# A helical minibinder against a Bacteroidia HEAT repeat protein

A tryptophan marks the site on this target, a HEAT repeat domain-containing protein from Bacteroidia. Its broad ring shares a helical surface with phenylalanines and many acidic side chains.

Target sequence: MSNISKKDLHNAIILGLNSTDDKVVLDSINQLRKDGKSEDITLLLDLMISNSGREIQSTIHSFLADLKNQDTDKIIIKAIGDDKYIAIRKILIAICWEASIDFSKYISTFVDLVIESDFEISFEAFTVIENLTEKISEEVKPTEMAKLKDAISGASPEKKGLIHEAIHIIEQL

Starting minibinder, 67 residues: MKSEKEERREKPREFREIVLPELLPFAEELRHLVNVDGTITEDEAAELFQAFLREKREERKEFRKLV

Structure prediction before any mutation:
């Protein structure tokens, strides 16, 4: 009985999220804000891919930026690495410094993004690194600094500058 | 009085919204000096960009003291 009720609630939310009426979509997003679980974040990410409405995009971004539940860290990190969400990758990275969630244990992901991405995404990942609040393990720190040092010679001048500053910041973590 | 969460979120957002529009044109200018004018090396351009970025980070720190 309760499983049917939970499934009916989730189905109603999914139907609302896929409505052609923006007011219904926005109401469904607000329903997730009140009654949602960490697993429901994926529904919002899928909606950002499928619905280009400016108010809907802004509302989902604000929802994600307000996340407080640490358990959502895995969901966001997985999505950053998923090509399904490449169109919103910059927003996903921005969430990692906007939300009240600690992403320090994922520093390797952001270092890789600084190195591998175009400048705007690299700068977003740099901003995450700059705003990490927890200590980085002494085993991880040298590894990430070495990756950054190895990437300097092949980088554009602005990327080299960004990489040098990232090394400086990580050294002080 | 803002919450600690709002304060943490707002500071990087404000920096990005103010600083990023300055970073991209400066990067373009440095690329021009290296690739077209030949007046500086790639390494010199990298040093100038790092210095500019560090300066903007320091300006952000001073702004925080005034708040």
């Amino acid at each position: 009985m309760s499983n049917i009720s939970k499934k009916d609630l989730h189905n109603a939310i999914i139907l609302g999220l896929n409505s052609t009426d923006d007011k219904v979509v926005l109401d469904s997003i607000n329903q997730l804000r009140k009654d949602g679980k960490s697993e429901d974040i994926t529904l919002l990410l899928d909606l950002m891919i499928s619905n280009s409405g400016r108010e809907i995009q802004s509302t989902i971004h604000s929802f994600l930026a307000d996340l407080k539940n640490q358990d959502t860290d895995k969901i966001i990190i997985k999505a950053i690495g998923d090509d399904k969400y490449i169109a919103i990758r910059k927003i996903l990275i921005a969430i990692c410094w906007e939300a009240s969630i600690d992403f320090s244990k994922y520093i390797s992901t952001f270092v890789d993004l600084v190195i591998e991405s175009d400048f705007e995404i690299s700068f977003e990942a740099f901003t995450v690194i700059e705003n990490l609040t927890e200590k980085i393990s002494e085993e991880v720190k040298p590894t990430e600094m070495a990756k950054l040092k190895d990437a300097i010679s092949g980088a554009s001048p602005e990327k080299k500058g960004l990489i040098h500053e990232a090394i400086h910041i990580i050294e002080q973590l | 009085m803002k919450s600690e969460k709002e304060e943490r979120r707002e500071k990087p957002r404000e920096f990005r919204e103010i600083v990023l529009p300055e970073l991209l044109p400066f990067a373009e200018e440095l690329r021009h000096l290296v690739n077209v004018d030949g007046t500086i090396t790639e390494d010199e351009a990298a040093e100038l960009f790092q210095a500019f970025l560090r300066e903007k980070r320091e300006e952000r720190k001073e702004f925080r003291k005034l708040v």

All structures and binding effects here are predicted, and none is measured. Each trial makes replacements in the template, meaning the best design so far. Replaced residues are always the binder's, and the partners they touch are the target's.

## The aromatic patch and its charged border

Trial 1 makes R16→H and R57→M. In the first helix, R16 lies against W97 and pairs with E124; in the second, R57 forms salt bridges with E130 and E165 and touches I169. Prediction places the pair above the template, and both are kept. H16 retains W97, adds F123 and hydrogen-bonds to T127, while M57 rests on F126 and E130. Closer packing on aromatic rings may outweigh the lost salt bridges, though neither replacement is tested alone.

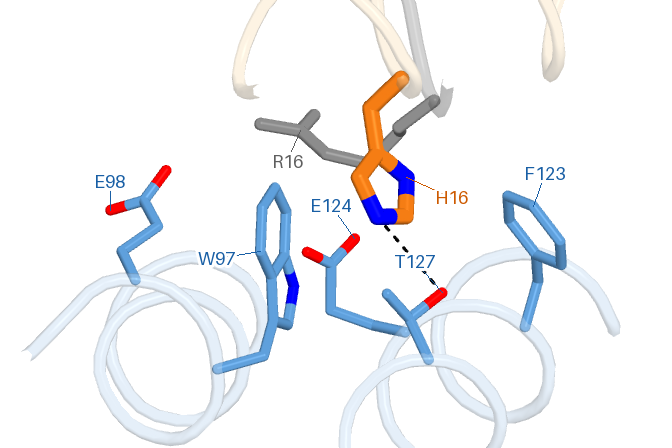
R16→H among W97, E98, F123, E124 and T127, with the old side chain gray, the new one orange and target residues blue. Only one of the repeated predictions is pictured each time, with dashes for its possible hydrogen bonds; the text follows the consensus of the predictions, so the two can differ.

Trial 2 combines A27→L, E42→D and R60→N. A27 touches E158, E42 pairs with K160, and R60 with E130. Placed in the template, the set shifts predicted binding sharply downward. No reliable bound arrangement emerges. Leucine may crowd a space suited to alanine, or the shorter polar side chains may miss their partners.

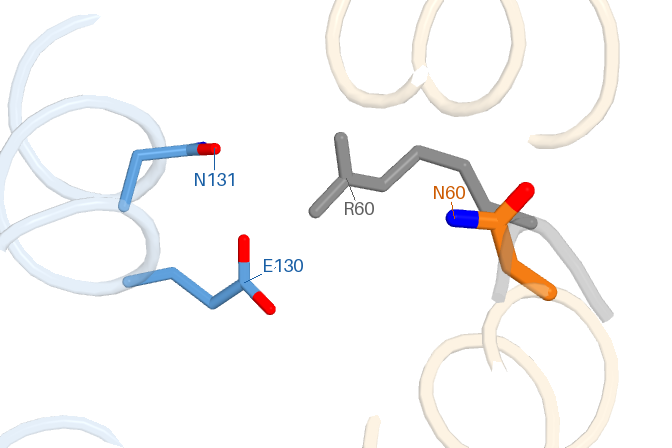
R60→N beside target E130 and N131.

Trial 3 tries R31→K, A46→I and R54→A. R31 pairs with E158, A46 sits against K160, and R54 pairs with E165 while touching H168. Computed against the template, the outcome is strongly negative for binding. The binder cannot be placed with confidence, so crowding by the branched isoleucine is only a possibility.

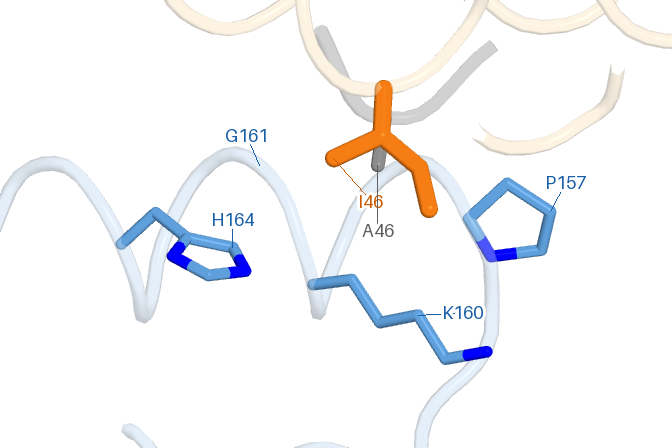
A46→I with target P157, K160, G161 and H164.

Trial 4 introduces H16→W and E42→W. H16 nestles among W97, F123 and T127, and E42 pairs with K160. The prediction puts this variant far below the template, without a dependable pose. Tryptophan may be too large for the histidine's niche, but either replacement could be responsible.

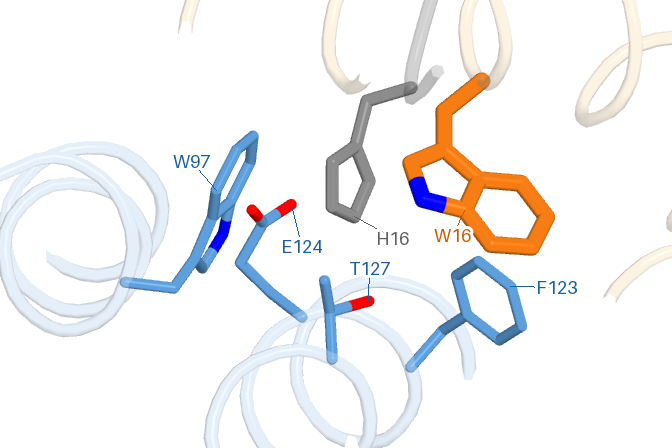
H16→W with target W97, F123, E124 and T127.

Trial 5 makes L20→K, L23→D and R54→K. Both leucines cover F119 and F123, L20 also meets E120, and R54 contacts E165 and H168. In the template, these replacements greatly weaken predicted binding. The bound geometry is uncertain. A plausible cost is burying aspartate, which prefers water, against the phenylalanines.

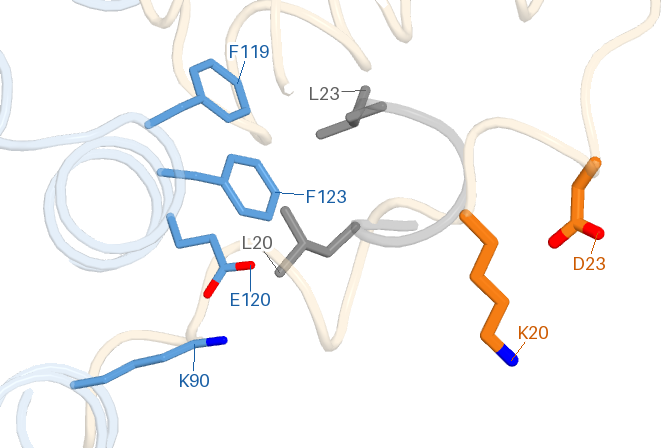
L20→K and L23→D, laid onto the earlier design's pose, with target K90, F119, E120 and F123.

## The first helix and the edge at target P157

Trial 6 makes E6→Q and P21→Q, at first-helix positions with no consistent target partner. The computed outcome against the template is strongly positive for binding, and both carry forward. Neither glutamine gains a lasting contact, so the contacts do not explain this. Proline lacks the backbone hydrogen that helices use for bonding, and removing it may steady the helix; shedding a negative charge may also suit an acidic target.

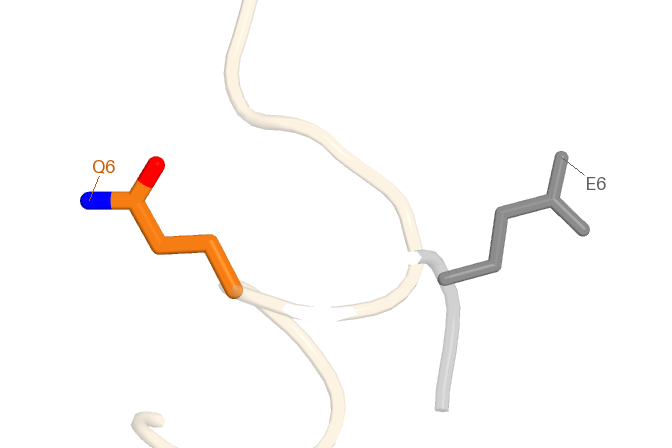
E6→Q, with the old binder laid onto the new pose and no target residue near enough to draw.

Trial 7 combines P25→D, E42→I and A45→G. P25 has no regular partner, E42 pairs with K160, and A45 touches P157. Modelling places the set above the template, and all three are kept. I42 lies against P157 and K160, G45 only grazes P157, and D25 stays free. Binder H16 moves its hydrogen bond from T127 to E124. Removing another helical proline may help, but its share is not isolated.

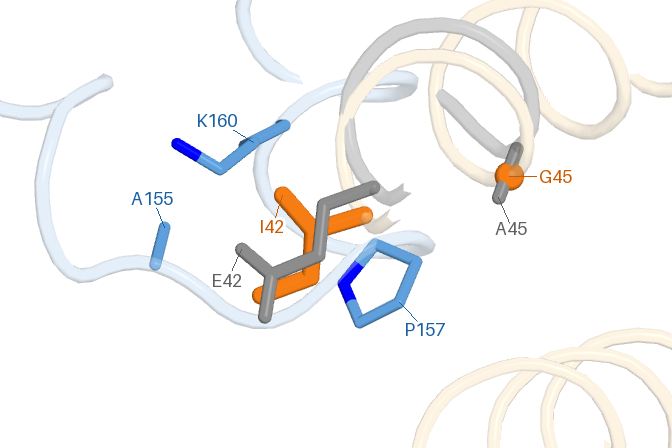
E42→I and A45→G with target A155, P157 and K160.

Trial 8 tries L20→Y, G45→T and F49→N. L20 covers F119, E120 and F123, G45 skims P157, and F49 fits against F119, E158 and G161. Added to the template, they shift predicted binding steeply downward. Y20 and T45 keep their predecessors' partners, but N49 retains only E158, and binder I42 leaves P157. Losing the ring over F119 and G161 is the likeliest cause.

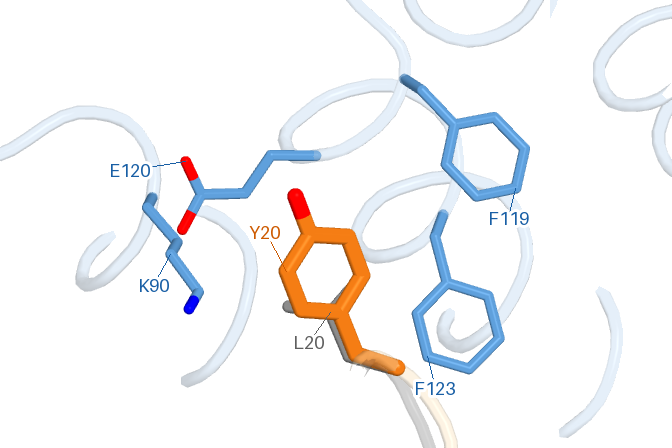
L20→Y with target K90, F119, E120 and F123.

Trial 9 makes K11→L and E29→Y, where neither original residue steadily meets the target. The computed outcome is about flat against the template, which stays. The new side chains also find no partner, suggesting that hydrophobic bulk adds little away from the interface.

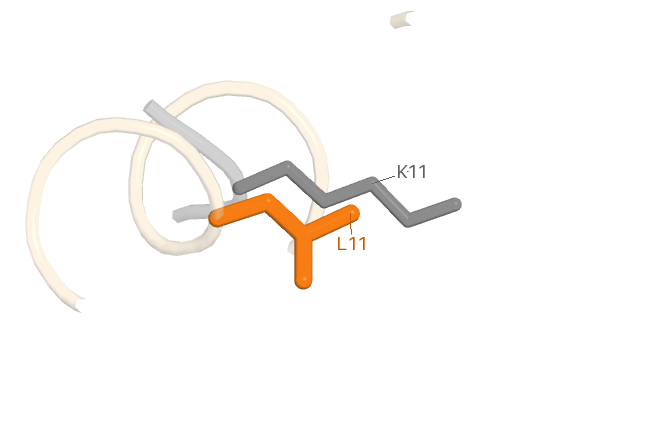
K11→L, with no target residue near enough to draw.

## Around target W97 and along the rim

Trial 10 combines P12→V, F15→K and R60→L. P12 brushes W97, F15 has no stable contact, and R60 hydrogen-bonds to T127 and pairs with E130. Prediction places the variant above the template, and it becomes the new one. V12 now sits against W97, while K15 and L60 lack regular partners. Binder Q6 reaches S62, and binder E10 hydrogen-bonds to S58. Better packing and one less helical proline may together outweigh the lost arginine contacts.

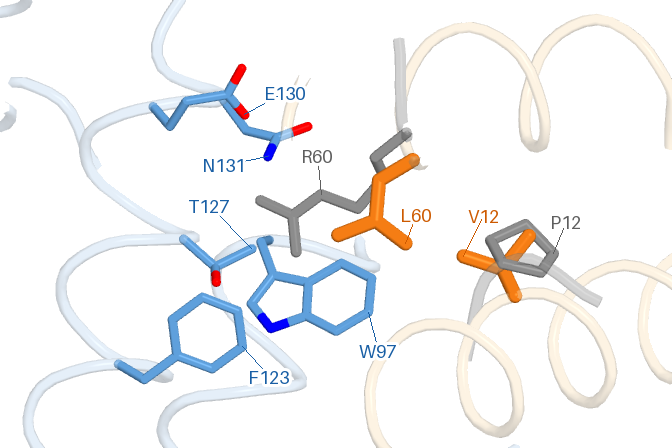
R60→L and P12→V with target W97, F123, T127, E130 and N131.

Trial 11 makes L20→G, I42→V and R54→K. L20 touches F119, E120 and F123, I42 meets P157 and K160, and R54 contacts E165 and H168. The set leaves predicted binding about where it was and is not kept. V42 preserves both partners, K54 touches E165 without a salt bridge, and G20 scarcely reaches the phenylalanines. L20 apparently contributes less than its contacts suggest.

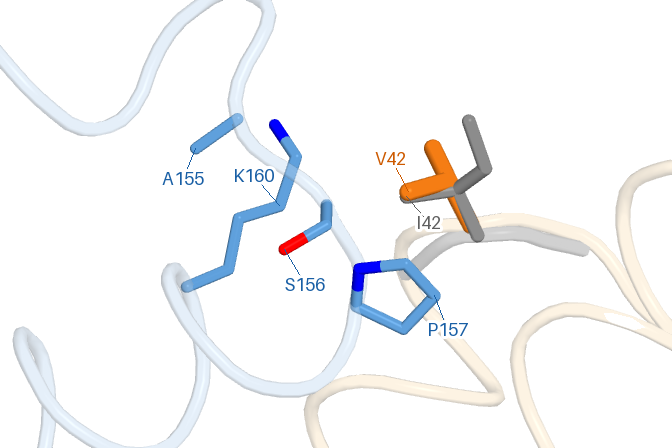
I42→V with target A155, S156, P157 and K160.

Trial 12 tries R31→H, L33→R and R64→A. R31 pairs with E158, L33 has no steady partner, and R64 hydrogen-bonds to N131. Computed binding is essentially flat, and the template stands. H31 hydrogen-bonds to E158, perhaps compensating for the salt bridge, while R33 and A64 make no lasting contact.

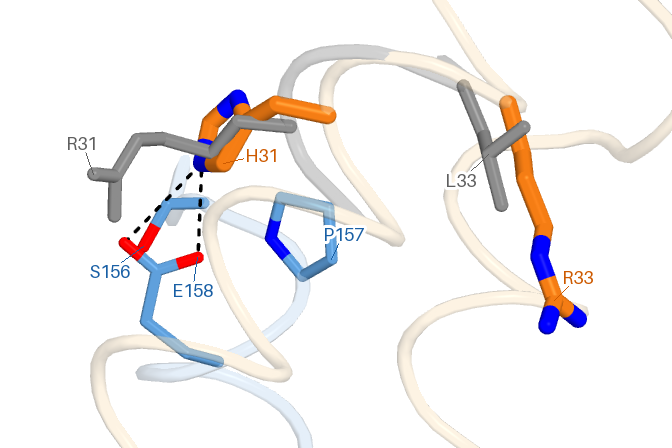
R31→H and L33→R with target S156, P157 and E158.

Trial 13 makes S3→T, at a loop position without a regular partner, and I42→E, where isoleucine touches P157 and K160. Modelling places the pair level with the template, and neither is adopted. E42 restores its salt bridge to K160, which binder D43 also engages. Charge pairing and packing seem interchangeable here, hinting that the gain in trial 7 comes from its other replacements.

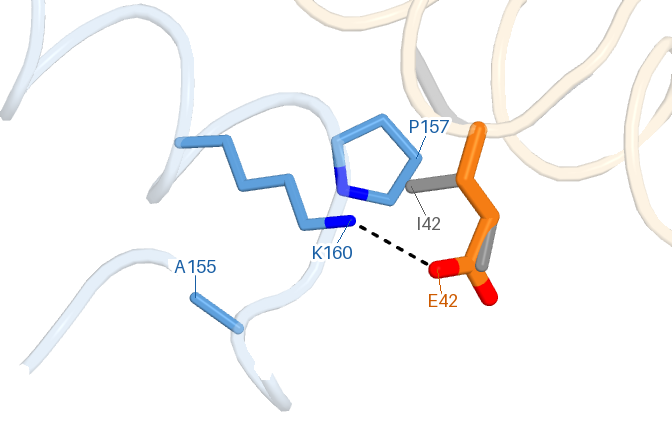
I42→E with target A155, P157 and K160.

Trial 14 combines R9→Q, L20→K and R64→K. R9 touches A65 and E98 and pairs with D66; L20 covers F119, E120 and F123; R64 bonds to N131. They leave predicted binding much as it was, so the template holds. Q9 hydrogen-bonds to S62 and D66, and K64 keeps N131. K20 retains F123 and pairs with E120, perhaps offsetting repulsion from K90. With lysine tolerated at 20 and 54, L23→D becomes the main suspect in trial 5, although the template has since changed.

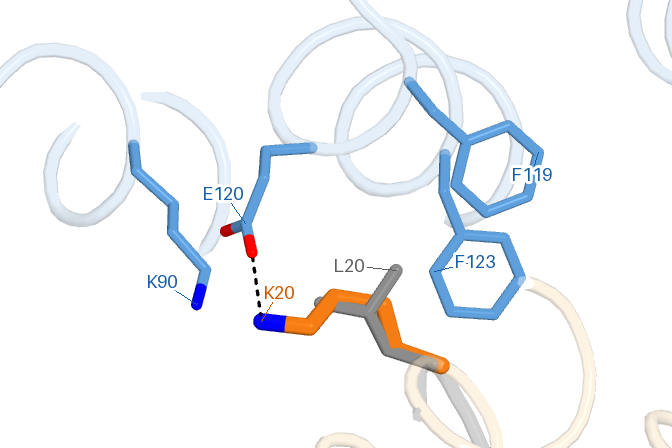
L20→K with target K90, F119, E120 and F123.

## The second helix and target E158 to H168

Trial 15 makes Q6→R, L20→E and Q50→E. Q6 touches S62, L20 meets F119, E120 and F123, and Q50 lies along G161 and H164 while hydrogen-bonding to E165. The computed outcome is roughly neutral for binding, and nothing carries forward. R6 adds a hydrogen bond to S58. E20 pairs with K90 but approaches E124, and E50 faces the like charge of E165. Gains and repulsions may cancel.

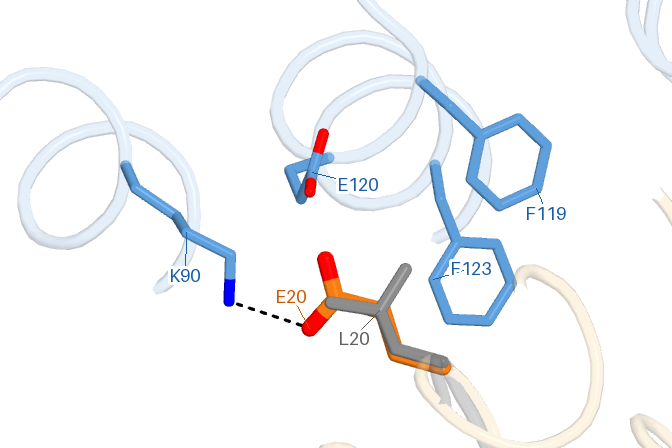
L20→E with target K90, F119, E120 and F123.

Trial 16 tries R31→H and R54→S. The arginines form salt bridges with E158 and E165 respectively, and R54 also touches H168. Prediction places the variant level with the template, which is retained. H31 has no steady partner this time, and S54 hardly reaches E165. Both bridges appear dispensable, possibly because water competes well for these charges.

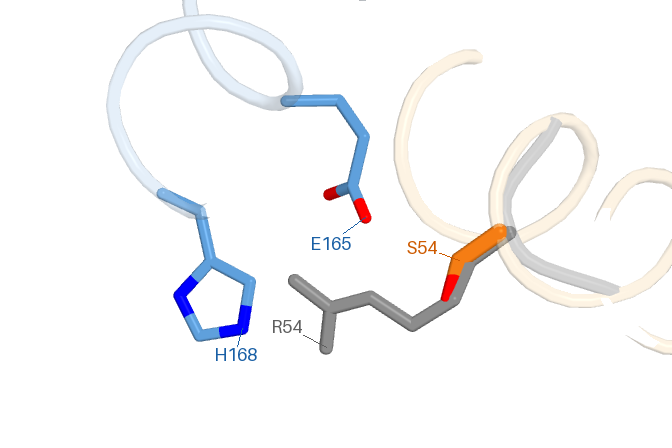
R54→S with target E165 and H168.

Trial 17 combines V12→D, F49→K and L53→N. V12 rests on W97, F49 on F119, E158 and G161, and L53 among F123, F126, L162 and E165. Placed in the template, they greatly reduce predicted binding and are dropped. The binder shifts position: D12 only skims W97, K49 meets P157, and N53 loses its hold. Stripping hydrophobic cover from the target's rings probably explains the loss, though the individual shares are unknown.

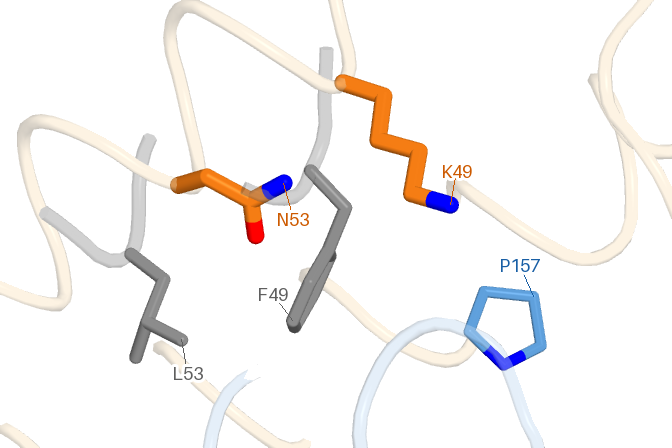
L53→N and F49→K near target P157, with the old binder laid onto the new pose.

## The whole interface

The best design is the template from trial 10, predicted to bind far better than the start. It carries E6→Q, P12→V, F15→K, R16→H, P21→Q, P25→D, E42→I, A45→G, R57→M and R60→L.

Final sequence: MKSEKQERREKVREKHEIVLQELLDFAEELRHLVNVDGTITIDEGAELFQAFLREKMEELKEFRKLV

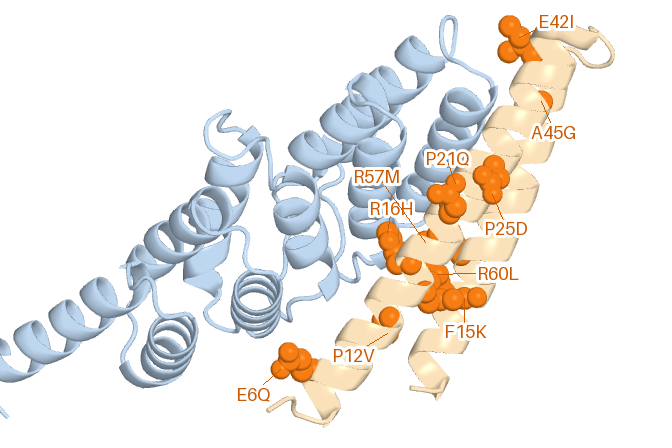
The final complex, with the target pale blue, the binder pale orange and side chains that differ from the start as orange spheres.

The predictions favor a binder that lays a largely hydrophobic face over target W97, F119, F123 and F126. Binder L23, F49 and L53 appear to carry the interface, supported by valine at 12, a hydrogen-bonding histidine at 16 and methionine at 57. They also favor a first helix without prolines at 12, 21 and 25. Because replacements always come in groups, these assignments are inferences.

The rim is more permissive. Binder position 42 accepts isoleucine, valine or glutamate beside target K160, position 20 tolerates glycine or either charge, and the salt bridges from 9, 31 and 54 seem optional. The predictions argue against charged or small polar side chains at 23, 49 and 53 and, less certainly, against added bulk at 16, 27 and 46.